The target, an alphaproteobacterial molybdopterin synthase catalytic subunit, had the sequence: MLRRLEGDGDVGALASFIGLCRSENGRLAALELEHYPGMAERQIEAICQKALERFGAGRIVVRHRYGLMRPGETIVLVAATSSHRRAAFQSVDFIMDFLKTDAPFWKREHPADGTPGPWVEARAGDDADRARWQDKGMNS

The starting binder, a nanobody, had the sequence: QLQLVESGGGLVQAGGSLRLSCTASGSISEAGWFRQGPGKEREFVAVITQWLGLTYYVDSVKGRFTISRDNAKNTLYLQMNSLKSEDTAVYYCAAKSSANRGAQYWGKGTRVTVSS

Backbone model:
């Protein structure tokens, strides 16, 4: 994967993020992500295009899994190239924030004790992270 | 702490229509409707995205239900036409917070009963 992003000298940086399914000290037997055929791919393509336009990235790769995943398995890979380190990192970070908010992956957990897993529900005090990317350009 | 409040549930005869509403206390990104019928697990019904307005429906409601949103009012709708007895369920509004890294919030549900 990462070797396919290396260029013939126009690339000055490659940044990547790999999200993994965590065990939560043995509490979690599996994480399940719902998937809606065709919809995720369109959203991911659109988000990647926005990152290219906003940050001037060279190439972007996104791989996102769905269904049942066990601890230690890869959930998502995002990689970006650019002429400069900052743009590559910003592209990856930007894409990850939007994958969490507007990509069609609804989560539920399967605890190790065999209890049927509830759909994930947010807790008080978790509201802050996406505001750093807000600008009027995202809505046009 | 995003709050979601559903309304519009009730008793309706088969073949009838209902419109569900869900008002959010703040800005939402992807949002949808899920339902839990008697003796069943909660299942996906419909979702709509913020950016492109893409919609997706479970096959059993396709062509009968329409999801929509009014972003100025932070409100999500589900228009349910040609209702069948198997549509009887508690319907839950669900949304991802724009401000909280896509944290998933759920309403308390509104009951829909379809009589034959």
């Amino acid at each position: 994967m990462l070797r396919r992003l290396e260029g013939d000298g126009d690339v000055g940086a490659l940044a990547s993020f790999i999200g993994l399914c965590r065990s939560e000290n043995g509490r979690l037997a599996a994480l399940e992500l719902e998937h809606y055929p065709g919809m995720a791919e369109r959203q991911i393509e659109a988000i990647c295009q926005k990152a290219l336009e906003r940050f001037g990235a060279g190439r972007i790769v996104v791989r996102h899994r769905y269904g049942l995943m066990r601890p230690g398995e890869t959930i998502v890979l995002v990689a970006a190239t650019s002429s400069h380190r900052r743009a590559a990192f910003q592209s990856v970070d930007f894409i990850m924030d939007f994958l969490k908010t507007d990509a069609p992956f609804w989560k539920r957990e399967h605890p190790a004790d065999g209890t049927p897993g509830p759909w994930v529900e947010a807790r008080a005090g978790d509201d802050a992270d996406r505001a750093r990317w807000q600008d009027k350009g995202m809505n046009s | 702490q995003l709050q979601l409040v559903e309304s519009g549930g009730g008793l309706v005869q088969a073949g009838g229509s209902l419109r569900l509403s869900c008002t959010a206390s703040g800005s939402i990104s992807e949002a949808g409707w899920f339902r839990q019928g008697p003796g069943k697990e909660r299942e996906f019904v419909a979702v709509i995205t913020q950016w492109l307005g893409l919609t997706y429906y479970v096959d059993s409601v396709k062509g009968r239900f329409t999801i929509s949103r009014d972003n100025a009012k932070n409100t999500l709708y589900l228009q349910m036409n040609s209702l069948k007895s198997e549509d009887t369920a508690v319907y839950y509004c669900a949304a991802k917070s724009s401000a909280n890294r896509g944290a998933q919030y759920w309403g308390k549900g509104t009951r829909v009963t379809v009589s034959s």

The target site included a helical face bearing Met39, Arg42 and Gln43, the segment from Thr101 to Arg108, and a strand and loop from Trp119 to Arg130. Residues are numbered sequentially along each chain, not by an antibody scheme. All structures and binding outcomes were predicted rather than measured. Each candidate was compared with its parent, the best design up to that point.

Leucine 52 to tyrosine with arginine 101 to lysine made the binder stick less tightly in prediction. In the parent, Leu52 lay against target Gln43, and Arg101 formed salt bridges with target Asp97 and Asp129. The candidate could not be placed reliably, and the effects of the two mutations could not be separated.

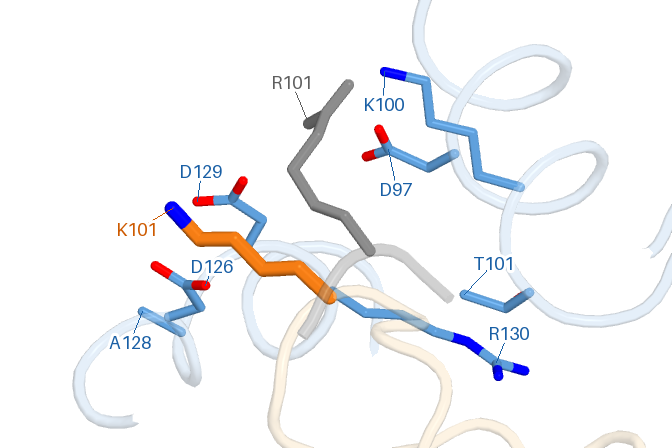
Arginine 101 to lysine is overlaid on the parent's pose near target Asp97 and Asp129, with the old side chain gray, the new orange and the target blue. Dashes in these pictures mark polar contacts in a single prediction; only those that persist from model to model count as bonds in the text.

Under glutamine 50 to leucine and glutamine 104 to tyrosine, predicted affinity fell sharply. Binder Gln50 had bonded to target Asp102 through its backbone, while Gln104, in CDR3, had hydrogen-bonded to the backbone of target Lys107 and Val120. A bulky ring may not reproduce those bonds, but no dependable pose emerged to show it.

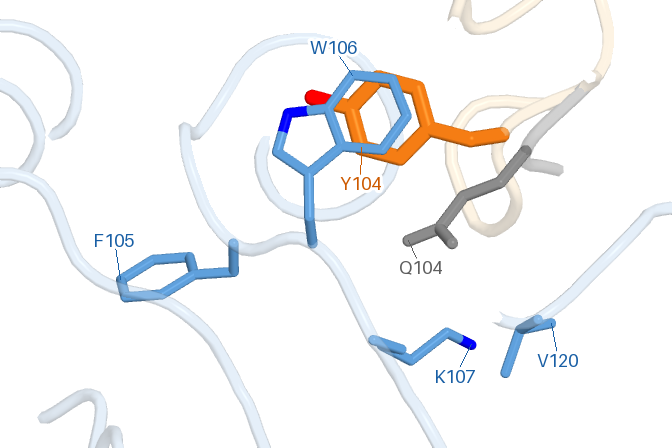
Glutamine 104 to tyrosine is overlaid on the parent's pose beside target Trp106, Lys107 and Val120.

Once tyrosine 56 to phenylalanine and glutamine 104 to threonine were introduced, the modelled grip was far looser and the pose uncertain. Binder Tyr56 had rested on target Tyr36 and Pro37. Two large losses involving Gln104 suggested that its length and amide mattered, although neither candidate isolated it.

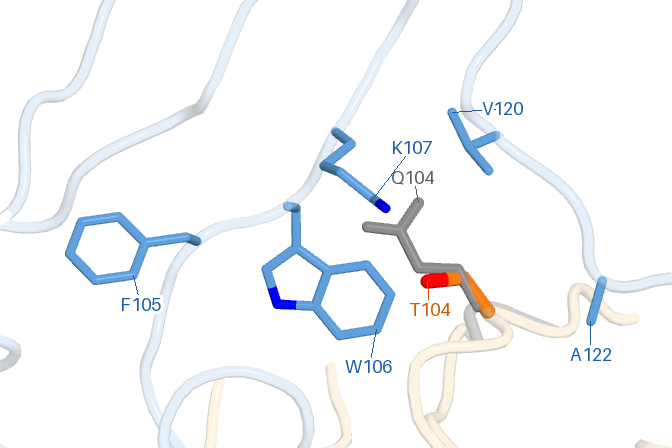
Glutamine 104 to threonine is overlaid on the parent's pose near target Lys107, Val120 and Ala122.

Arginine 101 to glycine was predicted to be a probably neutral change. The salt bridges to target Asp97 and Asp129 disappeared, but so did the close approach of a positive charge to target Lys100 and Arg132. Lost attraction and relieved repulsion may have cancelled, and the parent was kept.

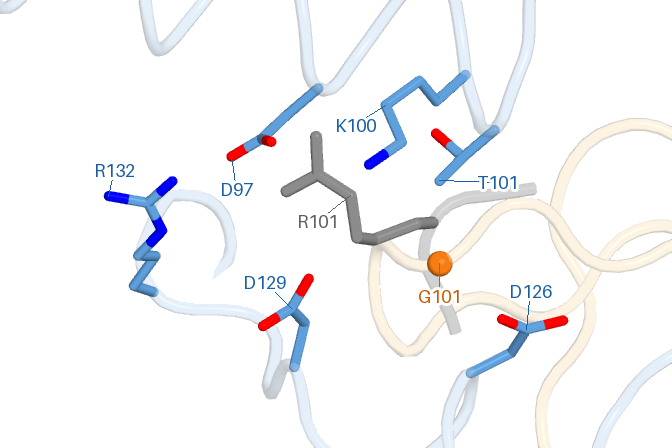
Arginine 101 to glycine is shown with target Asp97, Lys100, Asp129 and Arg132.

Put simply, lysine 96 to asparagine was expected to make the binder stick far less tightly. Lys96, in CDR3, had lain along target Thr101 and Trp106 and hydrogen-bonded to the backbone of Ala103 and Phe105. The candidate had no trustworthy pose, but asparagine was presumably too short to reach those carbonyls.

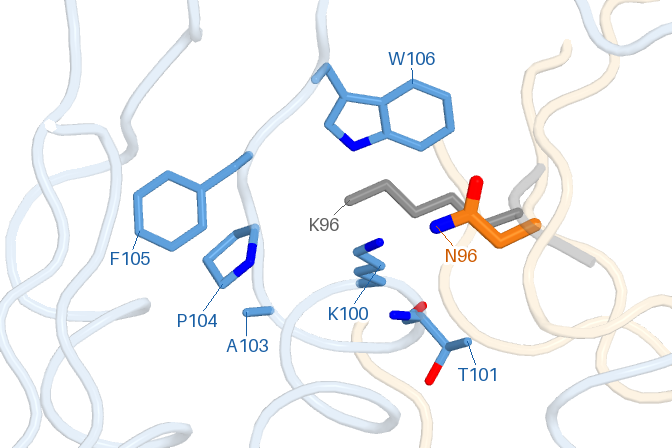
Lysine 96 to asparagine is overlaid on the parent's pose beside target Ala103, Phe105 and Trp106.

Under threonine 49 to leucine, computed affinity dropped steeply. Thr49, in CDR2, had fitted against target Met39 and Gln43. The larger leucine may have crowded this helix, though its placement was too uncertain to tell.

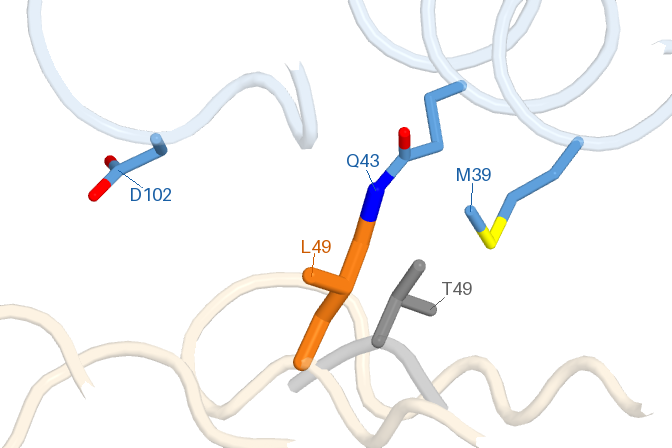
Threonine 49 to leucine is shown with target Met39, Gln43 and Asp102.

With glutamate 30 to leucine and alanine 94 to phenylalanine in place, the binder was predicted to grip more tightly, and it became the parent. In CDR1, Leu30 gave up the glutamate's hydrogen bond to target Trp106, kept contact with Asp102 and Pro104, and added a backbone bond to Thr101 as the pose shifted. Removing a negative charge beside Asp102 plausibly helped. Binder Phe94, like the alanine, touched target Trp106, and this candidate alone could not apportion the gain.

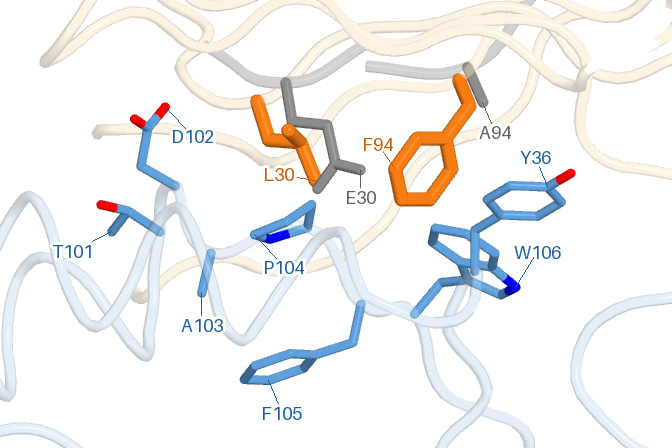
Glutamate 30 to leucine and alanine 94 to phenylalanine are shown with target Thr101, Asp102, Pro104 and Trp106.

Serine 29 to asparagine with glycine 102 to alanine was modelled as probably neutral and was not retained. The hydrogen bond from binder position 29 moved from target Asp102 to Thr101, apparently an even exchange, while binder Ala102, like the glycine, only grazed the target.

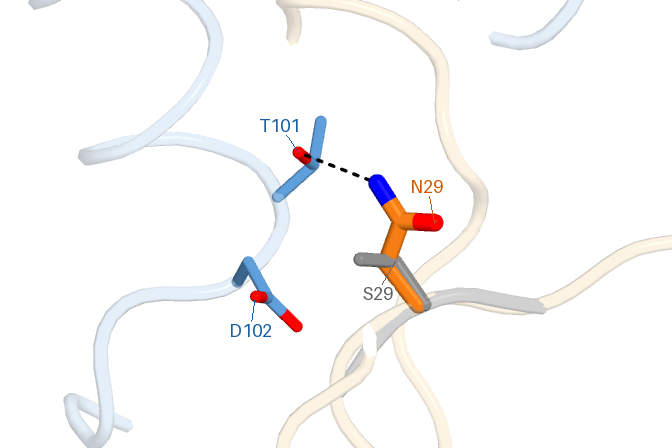
Serine 29 to asparagine is shown near target Thr101 and Asp102, with the parent overlaid on the new pose.

Reverting phenylalanine 94 to alanine made the binder stick more tightly in prediction, and was carried forward. Ala94 still met target Trp106, but the pose shifted, bringing binder Leu30, Phe34 and Val47 against target Trp106, Trp119 and Tyr36, respectively. The smaller residue probably let its neighbours settle better. Leu30 was now the only difference from the start and could be credited with the net gain.

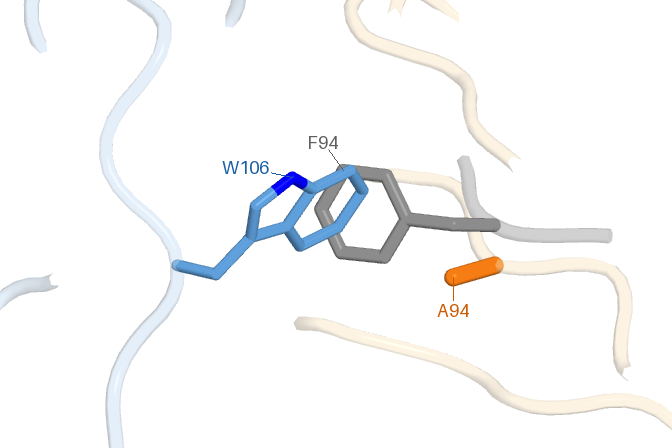
Phenylalanine 94 to alanine is shown beside target Trp106.

Under leucine 54 to valine and threonine 55 to glycine, predicted affinity went down. Binder Leu54 had leaned on target Arg42 and Gln43, whereas valine scarcely reached the helix. Position 55 remained marginal, and binder Glu41 lost its salt bridge to target Arg108. Either shorter reach or a more flexible CDR2 could have been responsible.

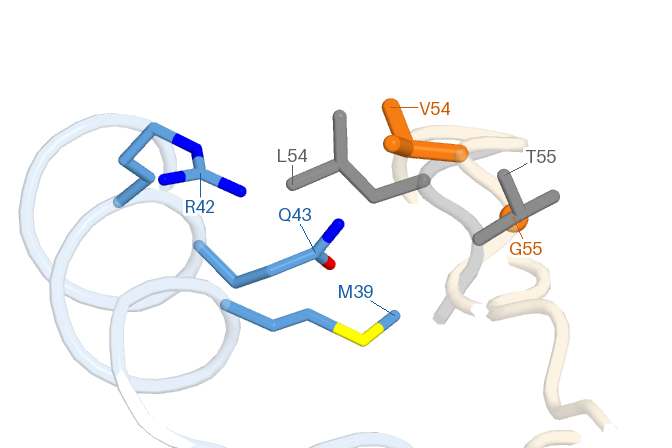
Leucine 54 to valine and threonine 55 to glycine are shown with target Met39, Arg42 and Gln43.

Once glutamine 50 to arginine and tyrosine 56 to proline were introduced, the expected grip was far looser than the parent's. Binder Arg50 kept the backbone bond to target Asp102, but Pro56 retained only Met39 of the tyrosine's partners, losing Tyr36 and Pro37, and the pose shifted. Loss of the aromatic ring was a plausible cause, though it was not tested alone.

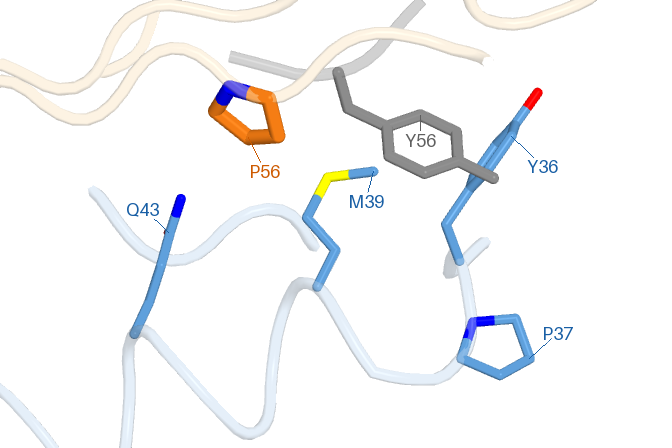
Tyrosine 56 to proline is shown with target Tyr36, Pro37 and Met39.

Alanine 94 to serine probably made no difference to predicted binding, and alanine was kept. Serine also lay against target Trp106, consistent with small size mattering more than polarity here.

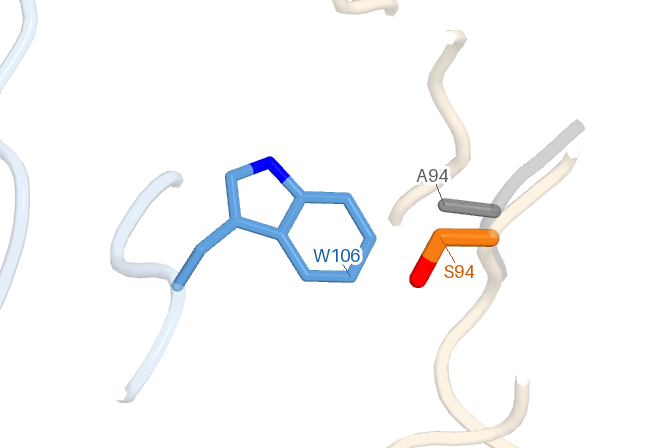
Alanine 94 to serine is shown beside target Trp106.

Serine 29 to glycine with serine 98 to isoleucine was computed to make the binder stick more tightly, and both mutations were retained. Gly29 largely relinquished the serine's contacts with target Thr101 and Asp102, and position 98 only brushed Thr101 before and after. Binder Lys96 regained its bond to the backbone of target Ala103, hinting at an indirect effect, but contacts at the mutated positions did not explain the gain.

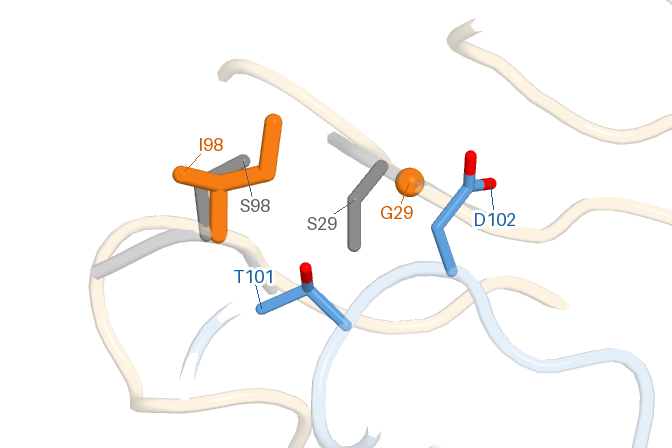
Serine 29 to glycine and serine 98 to isoleucine are shown with target Thr101 and Asp102.

Under glycine 29 to tyrosine, modelled affinity declined. The ring made contact with target Thr101, yet the bond from binder Lys96 to target Ala103 was lost again. Bulk here may have disturbed a more valuable interaction nearby.

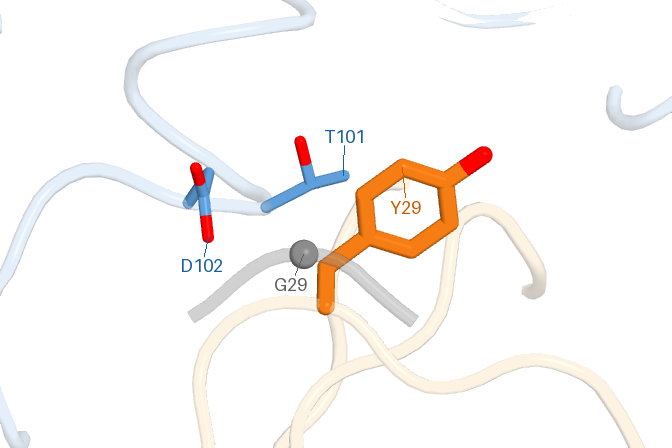
Glycine 29 to tyrosine is shown with target Thr101 and Asp102.

After tyrosine 105 to phenylalanine, the binder was predicted to grip about as tightly as the parent. Both rings, at the end of CDR3, rested on target Ala122, so the hydroxyl appeared dispensable.

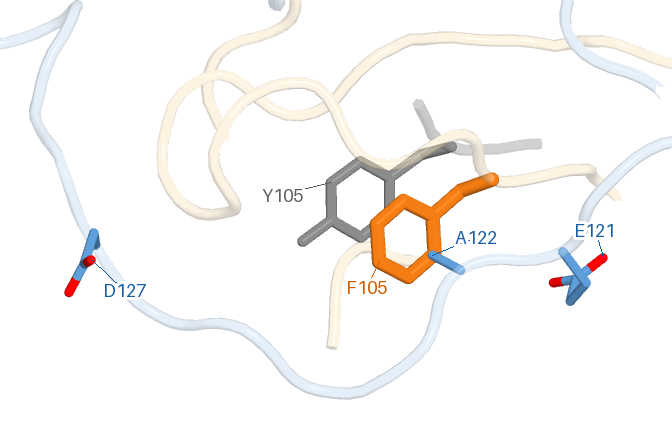
Tyrosine 105 to phenylalanine is shown with target Glu121, Ala122 and Asp127.

Tyrosine 105 to lysine was, by prediction, probably neutral as well. Lysine lost the contact with target Ala122 and only skimmed Glu121, forming no salt bridge. The position seemed to contribute little, and tyrosine stayed.

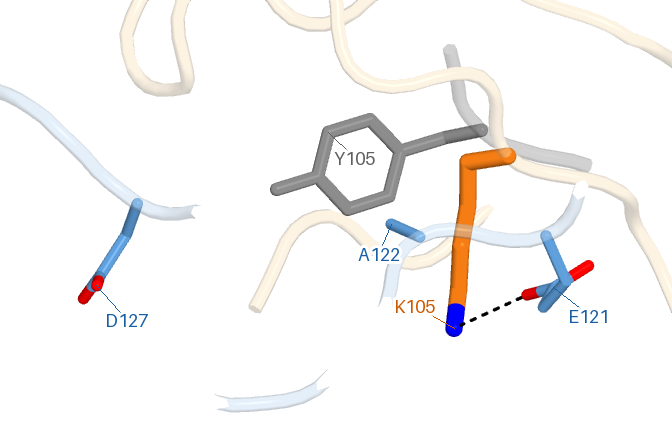
Tyrosine 105 to lysine is shown with target Glu121, Ala122 and Asp127.

Leucine 54 to glutamate was predicted to make the binder stick more tightly, and was retained. Where leucine had simply touched target Arg42, glutamate formed a salt bridge with it, hydrogen-bonded to Gln43 and lay against Met39. Its reach and charge evidently suited this partly polar helical face.

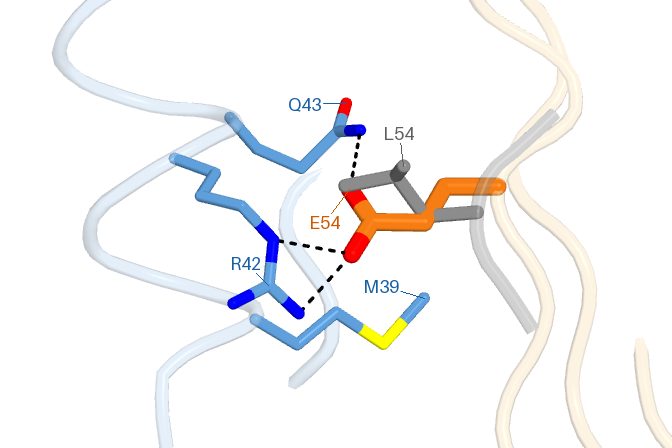
Leucine 54 to glutamate is shown with target Met39, Arg42 and Gln43.

This last candidate was the best overall, with a confidently modelled interface and far better predicted binding than the start. It carried Gly29, Leu30, Glu54 and Ile98 in the sequence: QLQLVESGGGLVQAGGSLRLSCTASGSIGLAGWFRQGPGKEREFVAVITQWLGETYYVDSVKGRFTISRDNAKNTLYLQMNSLKSEDTAVYYCAAKSIANRGAQYWGKGTRVTVSS

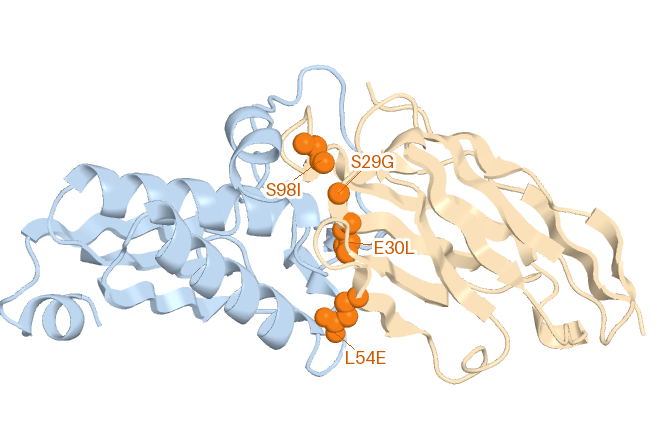
The final complex is shown with the target pale blue, the binder pale orange and the side chains that differ from the start as orange spheres.

Taken together, the predictions favored a binder that engaged both the target segment from Thr101 to Lys107 and the helix around Arg42. Against the former, they favored hydrophobic Leu30 over glutamate, a long Lys96 to reach the target backbone and, less certainly, the amide of Gln104. Against the helix and its preceding loop, they favored acidic Glu54, compact Thr49 and probably aromatic Tyr56. Binder position 101 tolerated glycine, and position 105 tolerated phenylalanine or lysine. The changes to avoid were added bulk at binder positions 29, 49 and 94, and loss of the side chains that hydrogen-bonded to the target backbone.